Substitutions in a nanobody against a bacterial MoaD/ThiS family protein

The target was a bacterial MoaD/ThiS family protein: MGQGVRITVRARIVGHIDGRSVHASGEVELKAGITIREFFKRADASMGLKKEKPFKRAFKQGVRPMVLLNGDRIELPEEGTHALTDGDEVTVILALVGG

The starting nanobody, numbered sequentially along its chain: QVQLVESGGGLVQPGGSLRLSCAASGFTFSFYSMGWFRQDPGKEREFVAALIAIRGKTAYADSVKGRFTISRDNAKNTLYLQMNNPKPEDTAVYYCARVRRRGGSSVNVQPDYWGQGTQVTVSS

In silico complex, binder last:
């Protein structure tokens, strides 16, 4: 009988914040219809990263994340209301500020 | 084994219409942005239209705006180009492409896979 209300999103974050390497990947289970913005609120907890919180820290002042959805660069906050679908891949790439 | 196969090309009269199709396989079609390009012999391929996976945003070359429409049917894994009011200068080989969105202030796309092309000829 039809699909359930849950989706699985593959998540990855790589790069540096405050001079420290950030490398995490995993699957995030979410309710169907969840947006990219809500994904970023839930990813750390869902991936067991509540101590480090790399997905939350990616958006703190001074960090300039590049966010890809299935390889396409997306623009935030403008595209943050886009609903994710089962099997989507979200990649966050972090770079050092000032090089 | 990404495959893109165009069809629907042929001869069309100015002011008529023609619809091109591109059958896609080897990847999850709905996840990817797609585009149409065209080329005359001996010249570089030129952008015609793009359809971005997120939000279904479209972009068109100025020369075809208001005349051509890009669309997709994700259930059929098929991309379309509806060519209305074609002109002789629209004569070219038309290529379907899978593209990546580069971002920026305008839609920038870079092809990573190409189809084999389908000839469109607009007679005068």
């Amino acid at each position: 009988m039809g699909q359930g209300v849950r989706i699985t999103v593959r998540a990855r974050i790589v790069g540096h914040i405050d001079g420290r390497s950030v490398h995490a990947s995993g699957e995030v289970e979410l309710k169907a219809g969840i947006t990219i913005r809500e994904f970023f609120k839930r990813a750390d907890a869902s991936m067991g990263l509540k101590k480090e919180k790399p997905f939350k820290r990616a958006f703190k002042q001074g960090v300039r994340p590049m966010v890809l959805l299935n390889g396409d660069r997306i623009e935030l906050p403008e595209e943050g209301t886009h609903a994710l679908t089962d099997g989507d891949e979200v990649t966050v790439i972090l770079a050092l500020v000032g090089g | 084994q990404v495959q893109l196969v165009e069809s629907g090309g042929g001869l069309v009269q100015p002011g008529g219409s023609l619809r091109l199709s591109c059958a896609a396989s080897g990847f999850t079609f709905s996840f990817y942005s797609m585009g149409w390009f065209r080329q005359d012999p001996g010249k570089e391929r030129e952008f015609v239209a793009a359809l971005i996976a997120i939000r279904g945003k479209t972009a068109y070359a100025d020369s075809v705006k208001g005349r051509f429409t890009i669309s997709r049917d994700n259930a059929k894994n098929t991309l379309y180009l509806q060519m209305n009011n074609p002109k002789p200068e629209d004569t070219a080989v038309y290529y379907c492409a899978r593209v990546r969105r580069r971002g920026g202030s305008s839609v920038n796309v870079q092809p990573d896979y190409w189809g084999q092309g389908t000839q469109v000829t607009v007679s005068s």

All structures and binding outcomes here were computed rather than measured.

With R101->N installed in CDR3, the nanobody was predicted to be a superior binder. The arginine had formed a salt bridge with target E79. Asparagine gave that up but kept the backbone hydrogen bonds to target D72 and R73, suggesting that the main chain mattered more here than the charge. Elsewhere, binder I54 shifted from target E79 and H82 toward L69, and the backbone of binder S105 bonded to target E75. This mutant became the parent sequence.

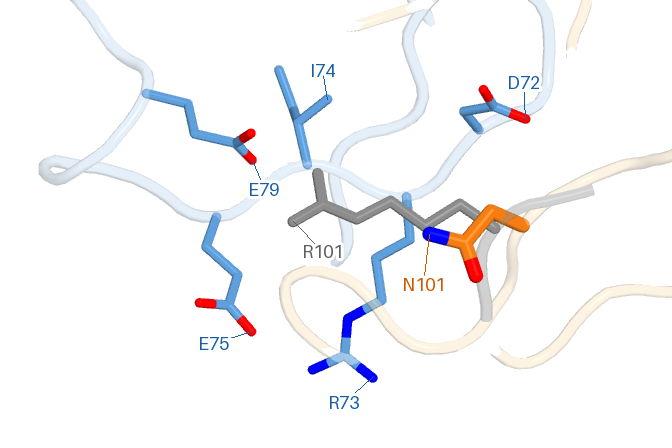
R101->N beside target D72, R73 and E79, with the old side chain gray, the new one orange and target residues blue. In every panel, a dashed line is a polar contact in that particular model; the discussion ignores those that don't recur across predictions.

Given S33->A in CDR1 and G104->N in CDR3, the binder was expected to bind far worse. Binder S33 had hydrogen-bonded to target D72, which alanine's side chain cannot do, while G104 had only grazed target R73 and E75. The mutant could not be placed reliably on the target. Losing the hydroxyl was a plausible cause, but so was losing a flexible glycine, and the parent sequence was kept.

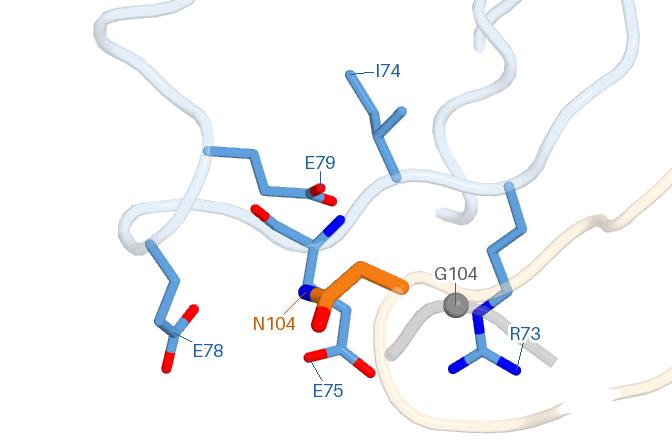
G104->N laid onto the parent's pose, near target R73 and E75.

Bearing F31->E in CDR1, the binder was predicted to bind less strongly. Phenylalanine had rested against target N70, T85 and G87. Glutamate gained a hydrogen bond to T85 but brought its negative charge close to target D88. That repulsion, along with the lost aromatic packing, probably outweighed the new bond, and the substitution was dropped.

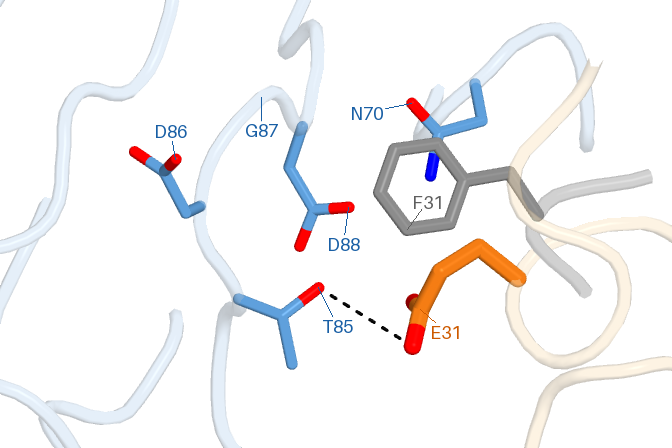
F31->E among target N70, T85, G87 and D88.

When F31->R was made together with S105->N in CDR3, the modelled binding was better. Binder R31 formed a salt bridge with target D88 and hydrogen-bonded to T85 and the backbone of A83, while its own backbone bonded to target N70. Binder N105 lost the serine's backbone bond to target E75, and binder Y32 and R102 settled against target N70 and L68, respectively. The contrast with glutamate suggested that position 31 suited a positive charge, although arginine was not tested alone. Both substitutions entered the parent sequence.

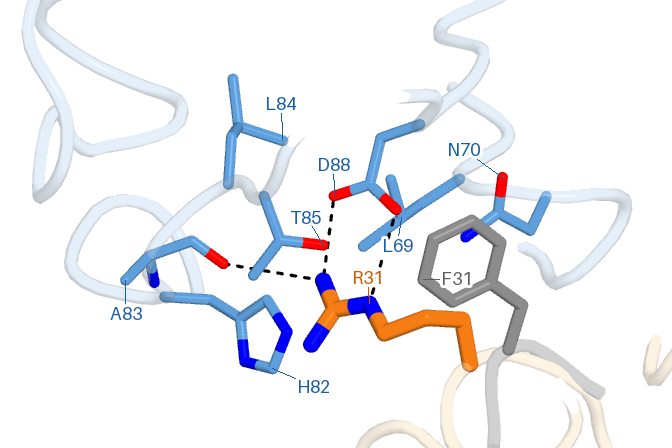
F31->R among target N70, A83, T85 and D88.

There was reason to expect that I54->L in CDR2, with R100->N and G103->S in CDR3, made binding stronger. Leucine kept isoleucine's packing against target I74 and H82 and also reached D72, perhaps because it branches farther from the backbone. Binder N100 lay against target G71 as the arginine had, and S103 made no lasting contact. New hydrogen bonds joined binder Y32 to target E89, binder R55 to the backbone of target R73, and the backbones of binder N101 and target G71, while binder R102 lost its bond to G71. No single substitution could be credited, and all three were carried forward.

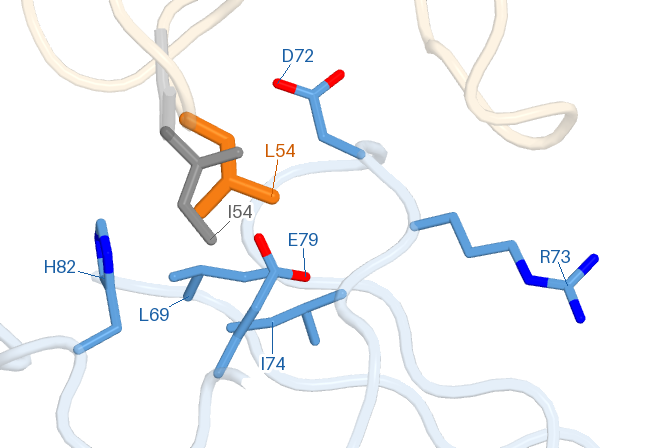
I54->L beside target D72, I74 and H82.

Once Y32->F in CDR1 and V99->N in CDR3 were introduced, the predicted interaction weakened sharply. Binder Y32 had hydrogen-bonded to target N70 and E89, whereas V99 had scarcely met target D72. No dependable pose emerged. Removing the tyrosine hydroxyl may have been responsible, though a polar residue at 99 could also have unsettled CDR3. Neither substitution was kept.

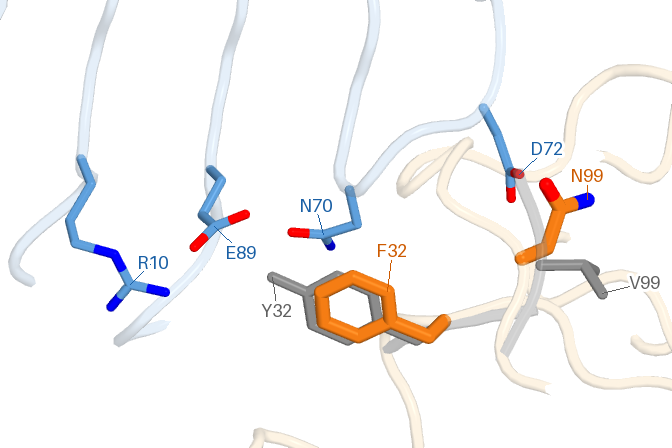
Y32->F and V99->N laid onto the parent's pose, near target N70, D72 and E89.

With S33->K installed, the nanobody was predicted to be a far inferior binder. Lysine might seem a natural partner for target D72, but the mutant had no credible placement on the target. Serine's short hydrogen bond to that aspartate probably occupied a space too tight for a long side chain, whatever its charge. The parent sequence retained serine.

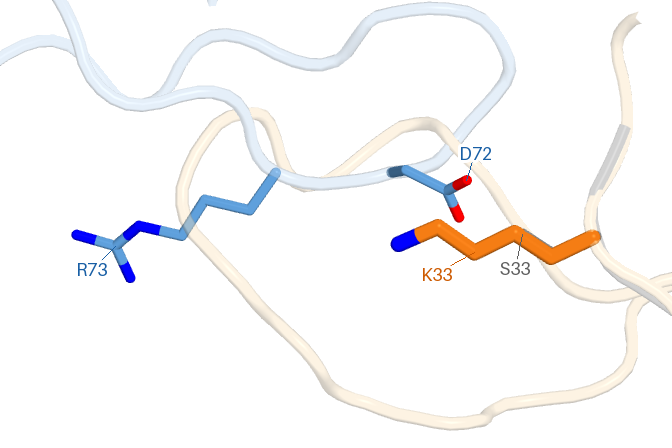
S33->K laid onto the parent's pose, near target D72 and R73.

Given A53->Y in CDR2 and R102->Y in CDR3, the binder was expected to bind worse. Binder position 53 only brushed target D72 before and after. Binder Y102 extended the arginine's packing from target L68 to M66 and added a backbone hydrogen bond to R73, but neighboring binder N101 lost its backbone bond to target D72. The extra packing may not have repaid that disturbance, or the bulk at 53 may have carried its own cost. The pair was set aside.

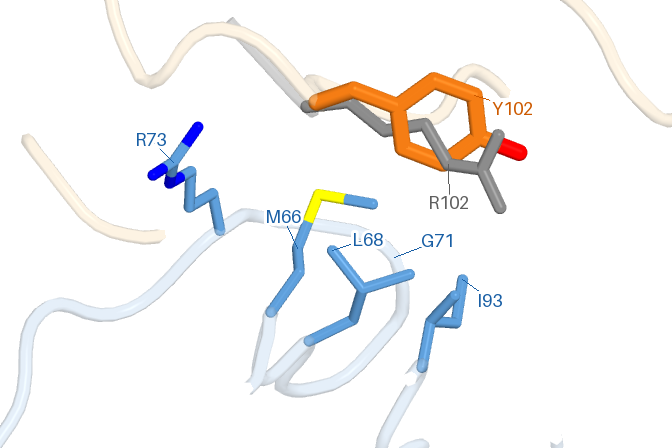
R102->Y beside target M66, L68 and R73.

Bearing V99->R and N101->T in CDR3, the binder was predicted to bind much less strongly. Arginine at 99 merely exchanged a glancing contact with target D72 for one with N70. Binder N101 had bonded through its backbone to target G71, D72 and R73, but threonine held only G71. Threonine branches close to the main chain and may have distorted it, though the bulky arginine could have done the same. The parent sequence stood.

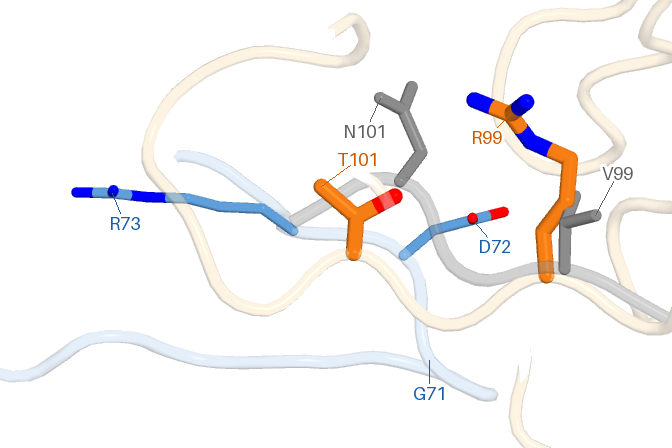
N101->T and V99->R near target G71, D72 and R73.

When L54->E was made in CDR2, the modelled binding was far worse. Leucine had nestled against target D72, I74 and H82, and with glutamate no trustworthy pose was found. A carboxylate there would replace hydrophobic packing with a negative charge near target D72 and E79, a likely reason for the decline. Leucine stayed.

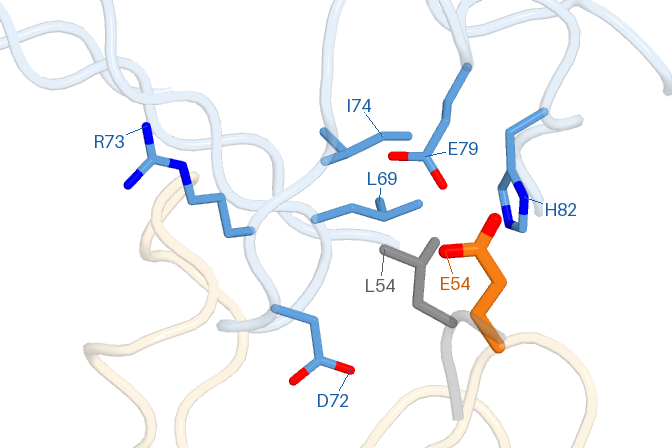
L54->E laid onto the parent's pose, near target D72, I74, E79 and H82.

There was reason to expect that S33->T in CDR1, with I52->V and L54->F in CDR2, made binding much weaker. All three original residues had met target D72, with S33 hydrogen-bonding, L54 packing and I52 only just in reach. The mutant's position on the target was left uncertain. Each change looked conservative, but threonine's extra methyl or phenylalanine's ring could have crowded this spot. Their effects could not be separated, and none was adopted.

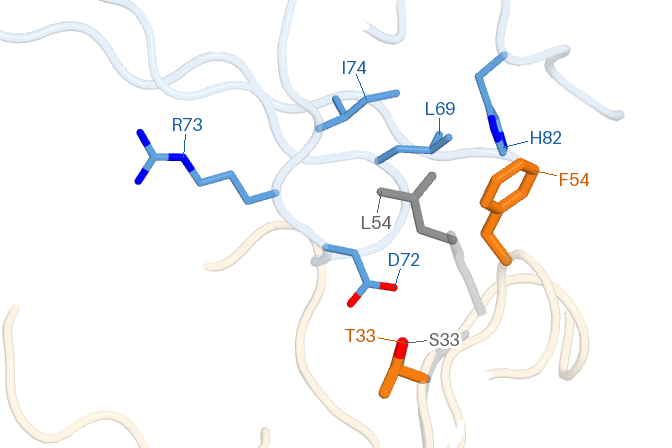
L54->F and S33->T laid onto the parent's pose, near target D72, I74 and H82.

Once R55->L was introduced in CDR2, the predicted interaction weakened. Arginine had formed a salt bridge with target E79 and a hydrogen bond to the backbone of target R73. Leucine could supply neither and hardly reached E79. Binder R31 also rearranged, trading its bonds to target N70, A83 and T85 for one to the backbone of D86 and packing against N70 and G87. Position 55 appeared to need its polar, charged tip, and arginine was retained.

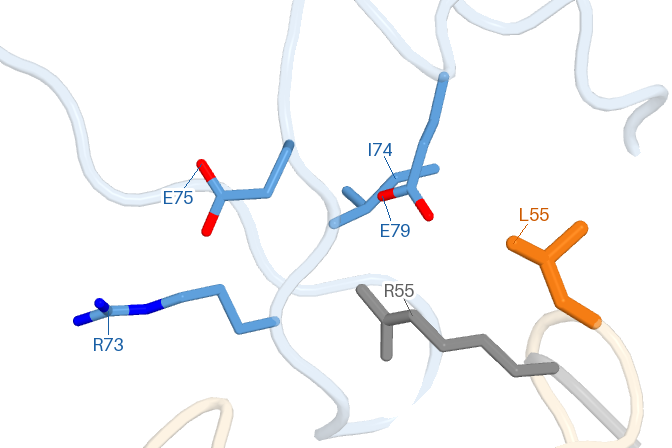
R55->L near target R73 and E79.

With R31->K in CDR1 and L54->K in CDR2 installed, the nanobody was predicted to be a much poorer binder. Binder K31 still paired with target D88 and bonded to T85, but exchanged the bonds to N70 and A83 for one to the backbone of D86. Binder K54 left the patch of target D72, I74 and H82 for a salt bridge with E79. The whole pose moved, binder R55 lost its hold on target E79 and R73, and binder Y32 lost its bond to target N70. The new salt bridge seemed to come at the expense of established contacts, and the mutant was discarded.

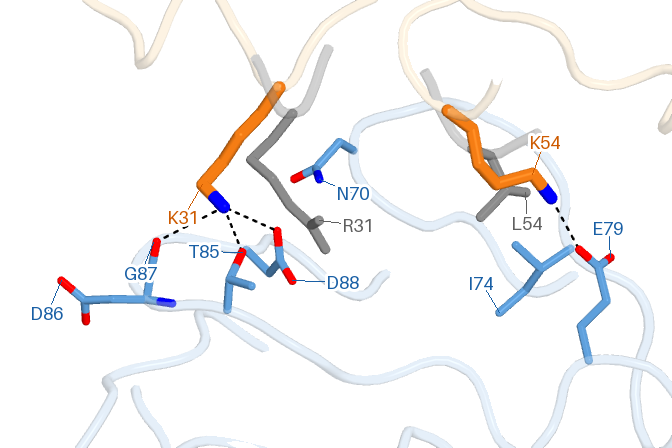
R31->K and L54->K near target N70, I74, E79, T85 and D88.

Given R31->Y in CDR1, with I52->G and R55->K in CDR2, the binder was expected to bind far worse. No convincing complex was obtained. Tyrosine could not reproduce binder R31's salt bridge with target D88, and lysine might not bridge target R73 and E79 as binder R55 had. Binder I52 had little contact with the target, but glycine could have loosened its loop. Any of these might have contributed, and the parent sequence was unchanged.

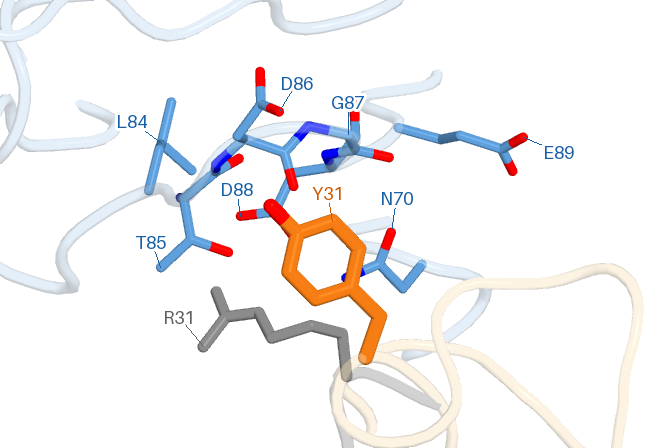
R31->Y laid onto the parent's pose, near target N70, T85 and D88.

Bearing R102->M in CDR3, the binder was predicted to bind with about the same strength. Arginine had leaned on target L68, and methionine touched both L68 and M66. The positive charge therefore seemed dispensable, while the wider hydrophobic contact brought no clear benefit. The parent sequence kept R102.

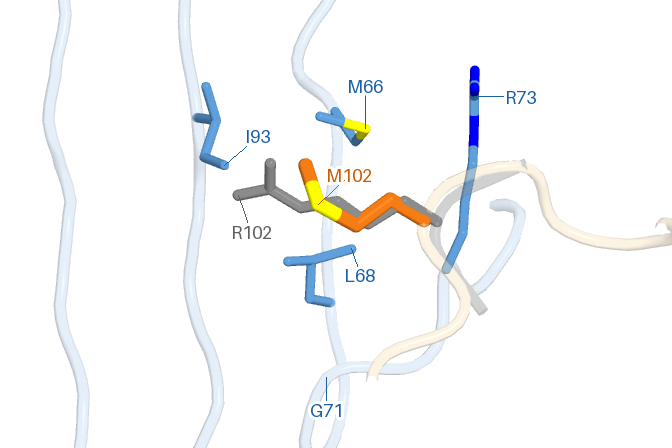
R102->M beside target M66 and L68.

When N101->K and R102->L were made in CDR3, the modelled binding was worse. Binder K101 preserved the backbone bonds to target G71, D72 and R73, and binder L102 still lay against target L68. The contacts did not explain the decline, and neither substitution was carried forward.

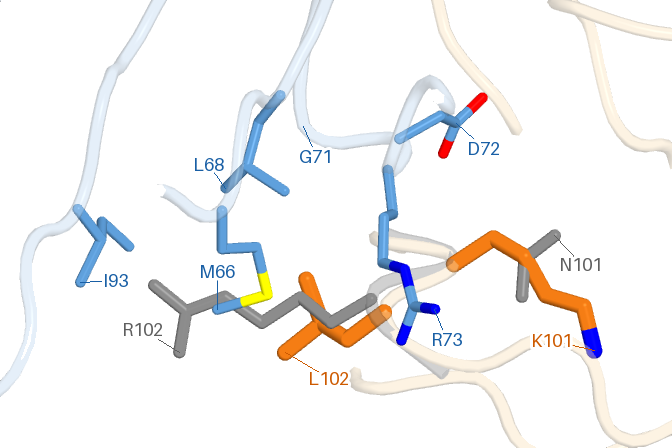
N101->K and R102->L near target L68, G71, D72 and R73.

There was reason to expect that Y32->V in CDR1 made binding weaker. Tyrosine had packed against target N70 and hydrogen-bonded to both N70 and E89. Valine, short and without a hydroxyl, only skimmed N70. This lone substitution supported a real contribution from the tyrosine, which was kept.

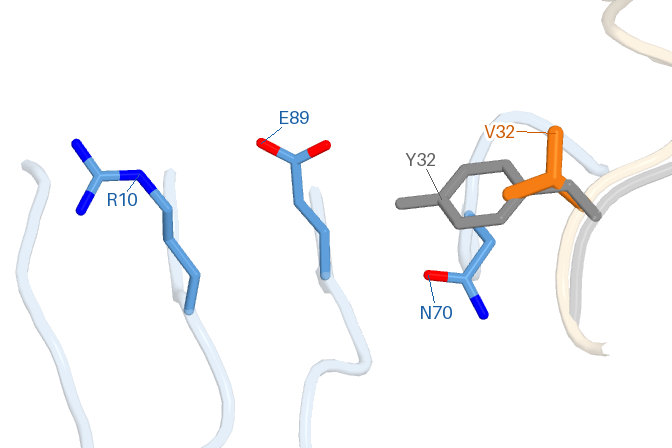
Y32->V near target N70 and E89.

The best design overall carried F31->R, I54->L, R100->N, R101->N, G103->S and S105->N. It had a confidently modelled interface and was predicted to bind far better than the starting nanobody.

Its sequence was: QVQLVESGGGLVQPGGSLRLSCAASGFTFSRYSMGWFRQDPGKEREFVAALIALRGKTAYADSVKGRFTISRDNAKNTLYLQMNNPKPEDTAVYYCARVNNRSGNSVNVQPDYWGQGTQVTVSS

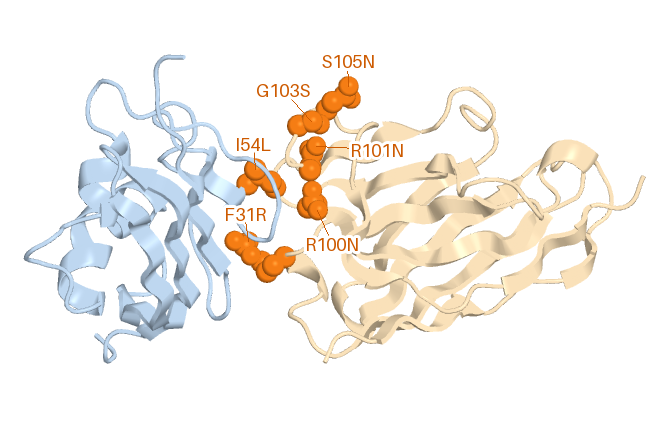
The whole final complex, with the target pale blue, the binder pale orange and the side chains that differ from the start as orange spheres.

Taken together, the predictions favored a binder that closely fitted the target's loop from N70 to I74 and met the acidic residues around it. In CDR1, they favored arginine at 31 for target T85 and D88, tyrosine at 32 for target N70 and E89, and a small serine at 33 for target D72. In CDR2, they favored a medium-sized aliphatic residue at 54, leucine in the best design, against target I74 and H82, and arginine at 55 for target E79 and the backbone of R73. In CDR3, they favored asparagine at 101, with its backbone paired to target G71 through R73, while arginine and methionine served about equally at 102 against target L68.

The predictions argued against acidic residues at binder positions 31 and 54, a long side chain at 33, and aliphatic replacements at 32 or 55. With less certainty, because other substitutions came along, they also disfavored lysine or phenylalanine at 54, polar residues at 99 and threonine at 101. Extra salt bridges or packing did not improve predicted binding when they came with the loss of hydrogen bonds to the target's central loop.